# Mutations in a minibinder against TraW

The target is TraW, a type-F conjugative transfer system protein from Enterobacteriaceae.

Target sequence: MPGIGRTEKYGSRLFDPSVRLAADIRDNEGRVFARQGEVMNPLQYVPFNQTLYFINGDDPAQVARMKRQTPPILESKIILVQGSIPEMQKSLDSRVYFDQNGVLCQRLGIDQVPARVSAVPGDRFLKVEFIPAEEGRK

Starting binder sequence: MYTVEDVKQSFENGAFERTNAGVPSDSLEEILEELRKKAKGMSEKEFQEIVDSITEARKNFKQAMAAAWIEIV

A model of the two together, with the target as the first chain:
């Protein structure tokens, strides 16, 4: 995958999910109810209740790390940037998703895996952690 | 009323721009001020009904936008 490397050192950063309206938004009567340029943060309206784990399923060390994570099923998603969904679901004994066309990584600013995305207090940011497969800590 | 699917389509059509300067802003006061100027001869009750409608539309849209964003992520 062009643009997605292997995480070699632990790192973390805050990610701002805010978006800006590119145009005025109108109701069926033609009334503007939101202006072009208005900035909105999705986290102000809906909680981010899951932890996302991005891994390369063709990298045995990353798969081994994912097995050690043992995340709560209802509070987490495992997302492949590369590899086979059927093989990884069997290997990880868990539902696995795939980042089609790298769209999720592009939106979240993920350029290396393993990576983990979670909420932080304050309803403003997500935390994006880059975690080497060899990291002994969860 | 905007549904989550309407907003997902809007994301795909470029209606939202990613921004790294995430200071929330609110255009409601500006919108209502403009409406007040155009409401010559309108009763206060009629104007308030429009205000309530716009306020509800904004609330529904922002909730749908957040829900759509979560589904896209």

All structures and effects on binding described here are computed, and none has been measured.

## 1. What do F11V, K62A and Q63I do to the starting binder?

Predicted affinity decreases. The binder's Lys62 forms a salt bridge with target Glu38 and lies against Met40 and Tyr45, whereas alanine reaches only Tyr45. Binder positions 11 and 63 only graze TraW, so losing the lysine is a plausible cause, though it is not tested alone. The start remains the running best.

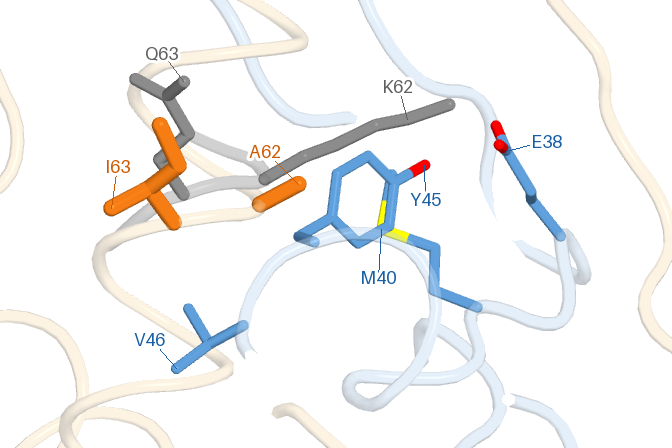
K62A and Q63I are shown with old side chains in gray, new ones in orange, and target Glu38, Met40, Tyr45 and Val46 in blue. Dashes in these pictures mark polar contacts in a single prediction; the text counts only contacts that most of the models share.

## 2. How does the binder fare with G14R and G22A?

This candidate is far inferior by the score and has no reliable bound structure. Both glycines sit in binder loops that hardly meet TraW, so lost contacts offer no explanation. Glycine allows backbone angles that other residues resist, and one of these loops may need that freedom.

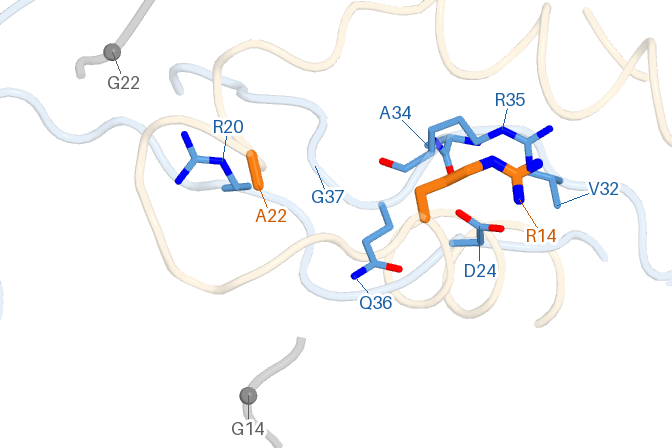
G22A and G14R are overlaid on the earlier pose, with target residues including Arg20, Asp24 and Arg35.

## 3. What follows from A21L, R58M and A66G?

The calculation strongly disfavors them and cannot place the binder with confidence. In the running best, Arg58 of helix 3 pairs with target Glu38 and hydrogen-bonds to the backbone of target Phe33, neither of which methionine's side chain could match. Binder Ala66 nestles against target Pro42, Tyr45 and Val46, and glycine there may loosen both packing and helix. Binder Ala21 is peripheral.

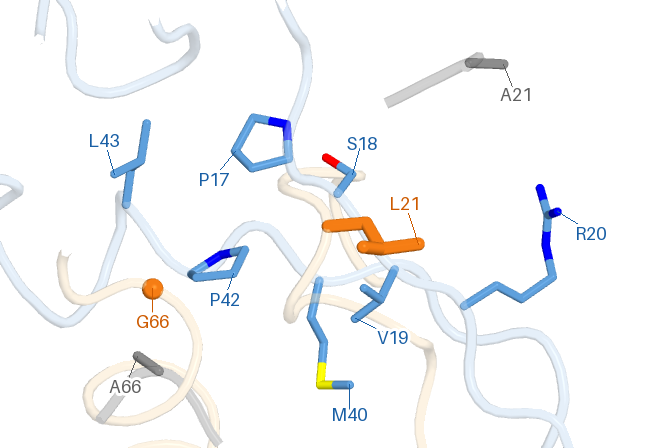
A66G and A21L are laid onto the earlier pose near target Pro17, Val19, Met40 and Pro42.

## 4. Do S25D, D26R and K62Y change the prediction?

Predicted affinity stays about level, so they are not kept. Binder Tyr62 replaces the salt bridge to target Glu38 with a hydrogen bond and adds packing against target Leu21. D26R removes one negative charge near that glutamate, but S25D introduces another and loses the hydrogen bonds to target Val39. Gains and losses may cancel.

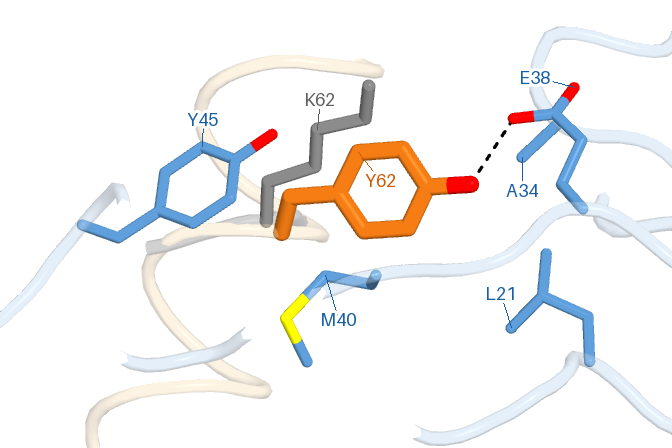
K62Y appears among target Leu21, Ala34, Glu38, Met40 and Tyr45.

## 5. What is the effect of G14A with F16Y?

The pair is predicted to impair binding severely, leaving no dependable pose. Phe16, on the binder's strand, normally rests on target Val19, Leu21 and Met40, a nonpolar patch where a hydroxyl could be costly to bury. Alternatively, the binder loop may need Gly14, which candidate 2 also replaces.

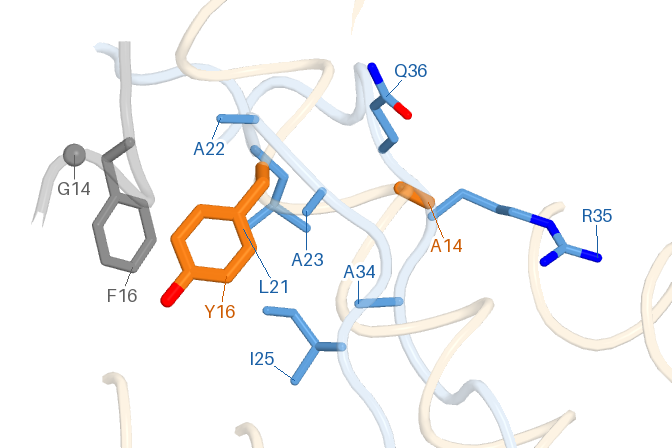
F16Y and G14A are superimposed on the earlier pose beside target Leu21, Ala22, Ala23 and Ile25.

## 6. How do R18W and A57Y compare with the running best?

They are far inferior by the score, and the binding mode becomes uncertain. Binder Ala57 sits directly against target Phe33, where tyrosine may not fit. Binder Arg18 only brushes target Ser18 and Arg107, but this pairing cannot separate the two mutations.

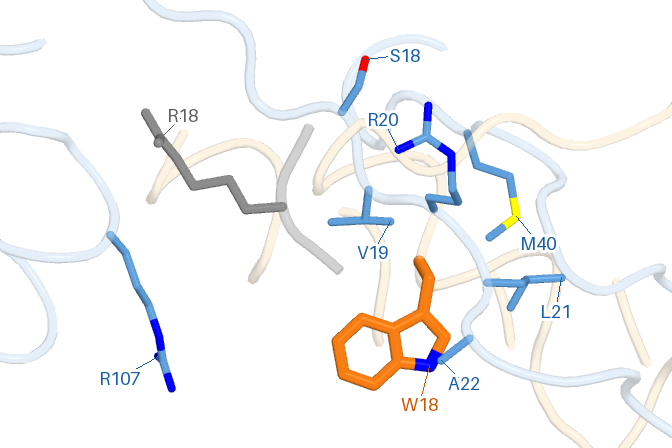
R18W is placed on the earlier pose near target Ser18, Val19, Arg20 and Arg107.

## 7. What happens with T19N, G22Y and I31N?

Predicted affinity decreases sharply. Ile31 in binder helix 2 covers target Val32, Phe33, Ala34 and Arg35, while asparagine offers just a hydrogen bond to Arg35, probably a poor trade for nonpolar packing. Binder Ser25 also loses its bonds to target Val39. The new Asn19 bonds to target Ser18, and binder Tyr22 stays at the margin.

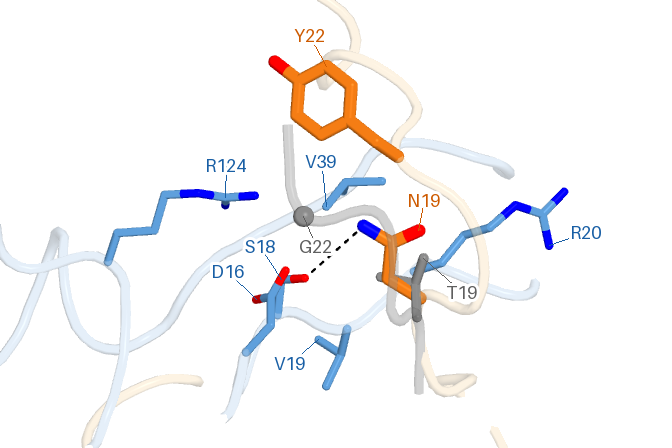
T19N and G22Y are drawn with target Asp16, Ser18, Val19, Arg20, Val39 and Arg124.

## 8. Where do E17K, A21F and G22A leave the design?

It is about equal by the score, and the running best stands. Binder Lys17 retains the backbone hydrogen bond to target Arg20, which needs no particular side chain. Binder Phe21 and Ala22 add backbone bonds to target Asp16 without net benefit. Since G22A is tolerated here, G14R becomes the likelier problem in candidate 2.

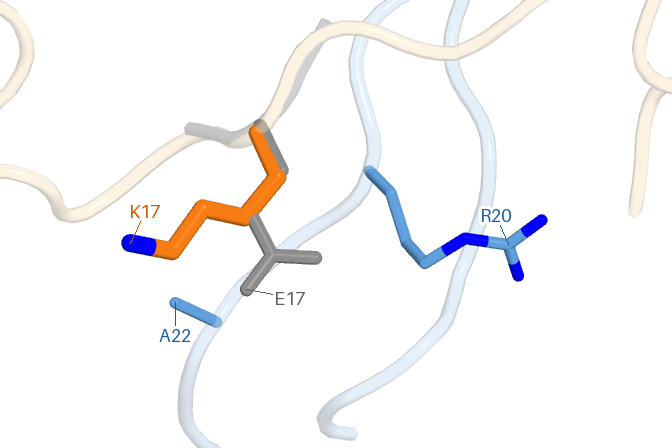
E17K is shown beside target Arg20 and Ala22.

## 9. What comes of pairing A66F with W69V?

These helix 3 mutations are predicted to diminish binding. Binder Trp69 spans target Pro17, Pro42 and Phe48, but valine reaches only Pro42. Binder Phe66 adds contact with target Met40, while the salt bridge from binder Lys62 disappears. Extra bulk at position 66 apparently cannot stand in for the broad ring a turn away.

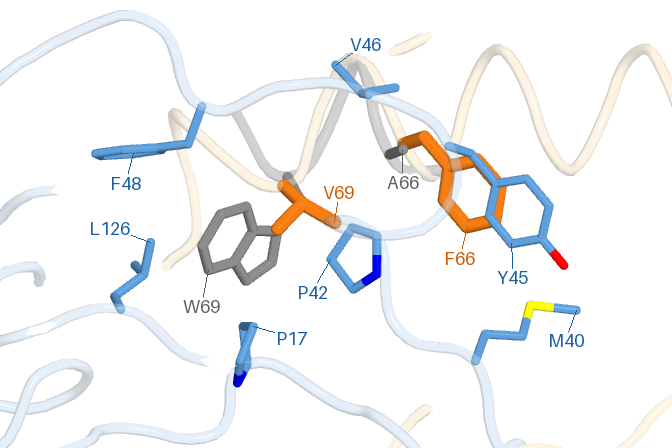
A66F and W69V appear with target residues including Pro17, Met40, Pro42 and Phe48.

## 10. How does the calculation treat A21M, E34L and A66M?

It disfavors them heavily and yields no trustworthy complex. Binder Ala21 and Glu34 have little contact with TraW, whereas Ala66 fits against target Pro42, Tyr45 and Val46. Methionine might disturb that fit, although the other mutations could contribute.

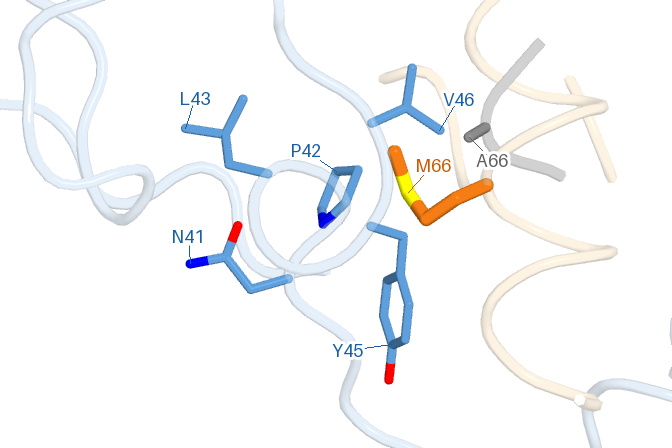
A66M is displayed with target Asn41, Pro42, Leu43, Tyr45 and Val46.

## 11. What about N20T together with A66L?

This candidate is inferior by the score. Binder Leu66 keeps target Pro42 and Val46 but loses Tyr45, and binder Lys62 again gives up its salt bridge. Binder position 20 has little contact before or after. Together with candidates 9 and 10, this suggests that large residues at position 66 shift how helix 3 sits.

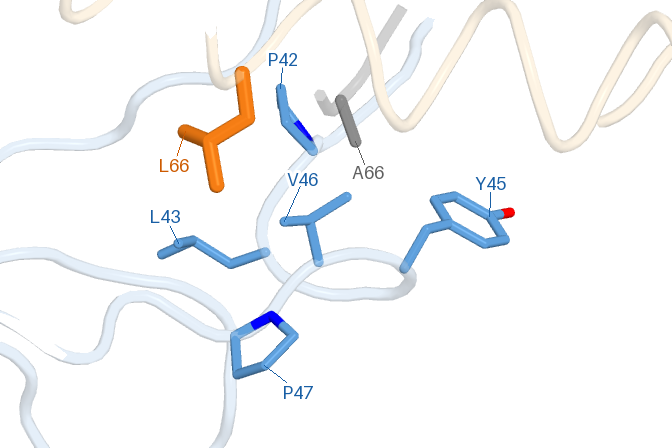
A66L is seen alongside target Pro42, Leu43, Tyr45, Val46 and Pro47.

## 12. What results from V23R, R58I and V73F?

Binding is predicted to be greatly impaired, with no credible pose to inspect. The two binder valines only skim TraW, so the clearest suspect is R58I. As in candidate 3, a nonpolar side chain cannot reproduce arginine's polar links to target Phe33 and Glu38.

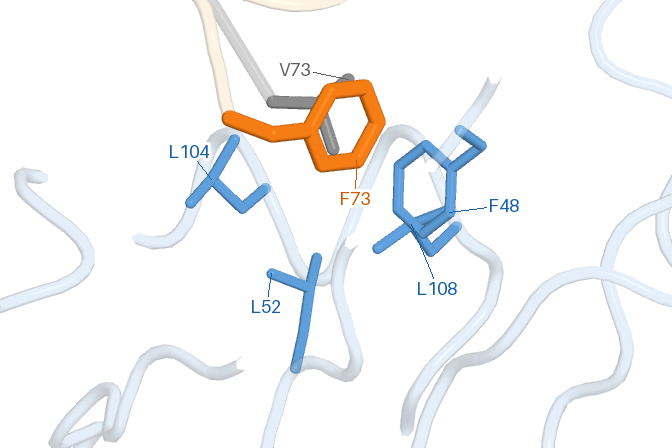
V73F is pictured with target Phe48, Leu52, Leu104 and Leu108.

## 13. How does the binder respond to L35E, I70L and I72L?

Predicted affinity increases, and this candidate becomes the running best. Leu35 in binder helix 2 has no lasting contact, but glutamate there lies against target Arg31 and forms a salt bridge with it. The new leucines preserve contacts with target Val46, Phe48 and Arg107, and binder Trp69 gains target Leu43. The added charge pair is the most evident explanation, though it is not isolated.

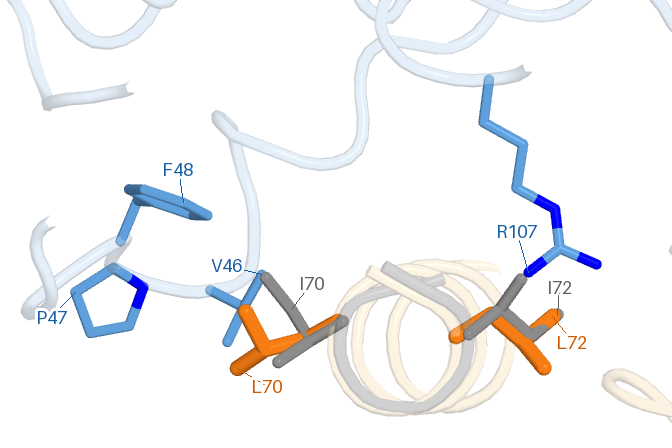
I70L and I72L are shown with target Val46, Pro47, Phe48 and Arg107.

## 14. What do D26H, I54W and R58I do together?

They are predicted to diminish binding drastically, and the binder's placement is unresolved. D26H removes a negative charge near target Glu38, but R58I removes a salt bridge to it. Tryptophan may also crowd target Arg31 and Phe33, where binder Ile54 rests. Every candidate lacking binder Arg58 fares this poorly, always alongside other mutations.

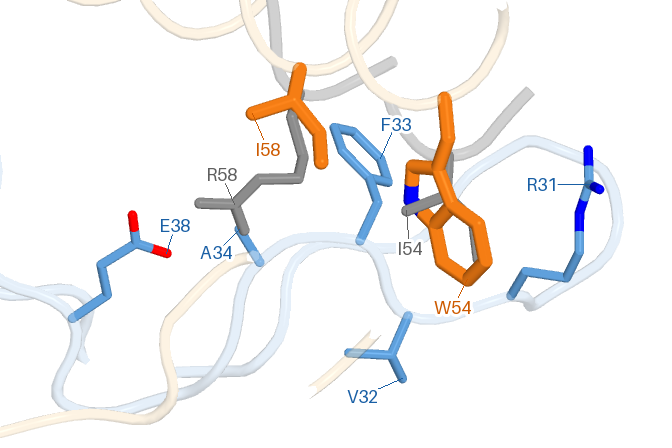
I54W and R58I are drawn among target Arg31, Val32, Phe33, Ala34 and Glu38.

## 15. How do S27L, I54Y and L72Y rank?

The calculation disfavors this set. Binder Ser27 hydrogen-bonds to target Arg35 and Glu38, while leucine merely touches them. Binder Tyr54 still meets target Arg31 and Phe33, but binder Glu35 loses its packing against that arginine. These losses seem to outweigh the new contact between binder Tyr72 and target Leu104.

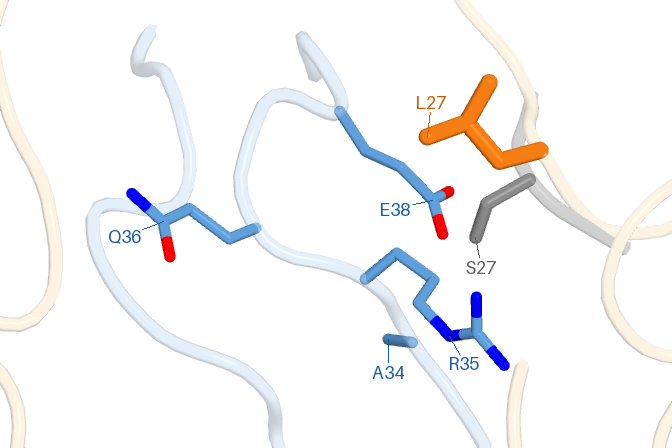
S27L appears next to target Ala34, Arg35, Gln36 and Glu38.

## 16. What is the outcome of V23N with M65F?

The pair is predicted to boost binding and is carried into the running best. Binder Asn23 hydrogen-bonds to target Arg124 from a loop position where valine made little contact. Binder Phe65 keeps methionine's contacts with target Met40, Pro42 and Tyr45 and also reaches Val19. Either gain could offset the accompanying loss of binder Lys62's salt bridge.

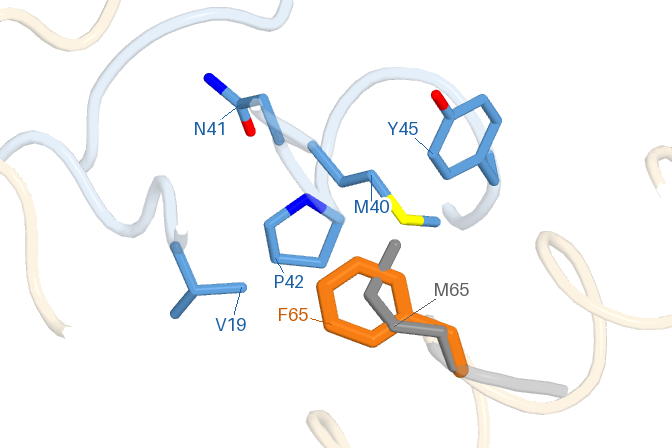
M65F is displayed among target Val19, Met40, Asn41, Pro42 and Tyr45.

## 17. Where do S10M, F65M and L70I lead?

The result is superior by the score and takes over as the running best. Two mutations restore starting residues: binder Met65 gives up target Val19, and binder Ile70 regains target Val46. Met10 in binder helix 1 only grazes target Ile25. The contacts do not clearly explain the gain, but Phe65 is evidently dispensable in this combination.

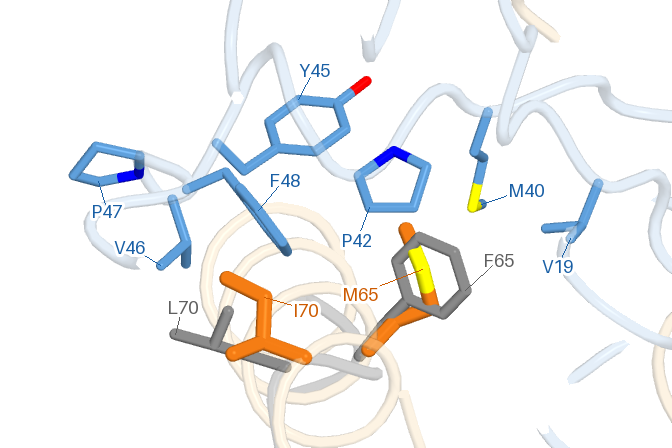
F65M and L70I are pictured with target residues including Val19, Met40, Val46 and Phe48.

## 18. Do R18W, N20K and A21R make a difference?

Predicted affinity is essentially unchanged, so they are not adopted. Binder Trp18 settles against target Val19 and Arg107, while binder Lys20 and Arg21 scarcely reach target Asp16 and form no salt bridge. Tolerance of R18W here points to A57Y as the likelier trouble in candidate 6.

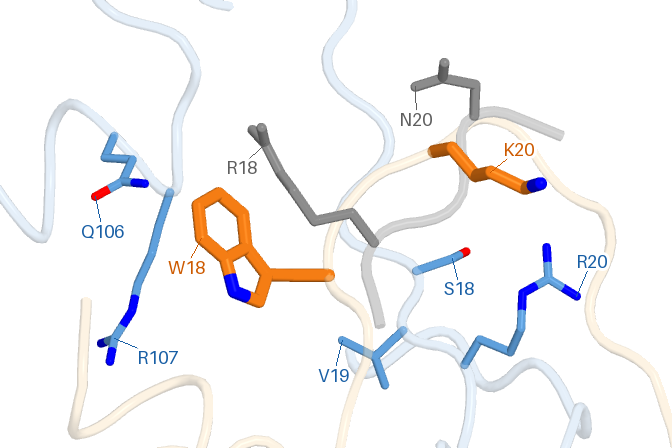
R18W and N20K are shown near target Ser18, Val19, Arg20, Gln106 and Arg107.

## 19. What does R18Y with N23L bring?

The calculation has no clear preference, and the running best stays. Binder Tyr18 adds packing against target Val19 and Arg107, plus a hydrogen bond to the latter. Binder Ser25 loses a backbone bond to target Val39, possibly offsetting this. In this background, both asparagine and leucine at binder position 23 make only glancing contact.

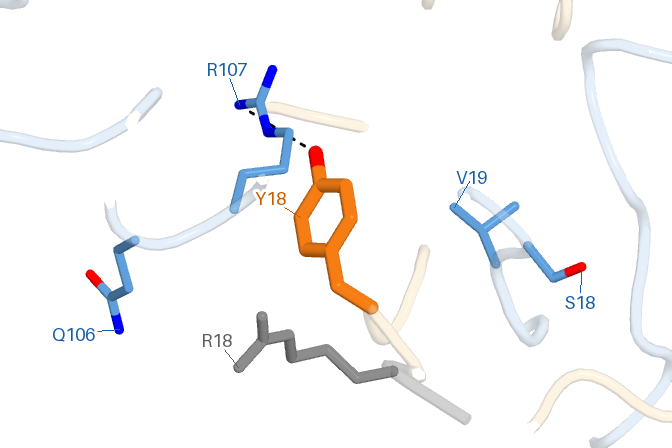
R18Y is drawn with target Ser18, Val19, Gln106 and Arg107.

## Which design ranks highest overall?

Candidate 17 does, and it is far superior to the start by the score. It carries S10M, V23N, L35E and I72L.

Final binder sequence: MYTVEDVKQMFENGAFERTNAGNPSDSLEEILEEERKKAKGMSEKEFQEIVDSITEARKNFKQAMAAAWIELV

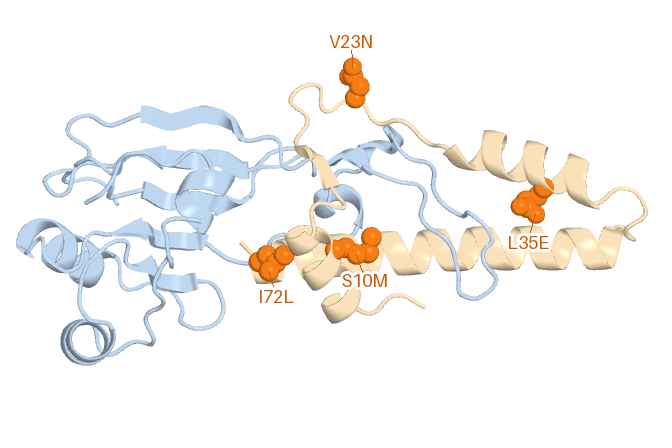
The whole final complex shows TraW in pale blue and the binder in pale orange, with side chains that differ from the start as orange spheres.

## What does TraW want from a binder?

The predictions favor a broad, closely fitted nonpolar face. Binder Tyr2, Ile31, Ile54, Ala57 and Phe61 surround target Phe33, and binder Phe16 covers target Val19 and Leu21. Farther along helix 3, Met65, Ala66, Trp69 and Ile70 meet the target patch of Met40, Pro42, Tyr45, Val46 and Phe48.

Around that face, they favor matched polar groups: binder Arg58 and Ser27 toward target Glu38, and binder Glu35 toward target Arg31. Binder position 62 appears to suit a side chain that both packs and makes a polar contact, such as lysine or perhaps tyrosine. Backbone hydrogen bonds from binder positions 15, 17 and 25 hold the edges of the target's strands, while extra contacts at binder positions 18 and 21 bring no evident gain.

The predictions argue against enlarging the binder's Ala57 or Ala66, replacing its Gly14, Ser27 or Arg58, shrinking its Lys62 or Trp69, and adding polarity at its Phe16 or Ile31. Because every candidate combines mutations, each of these preferences is an inference.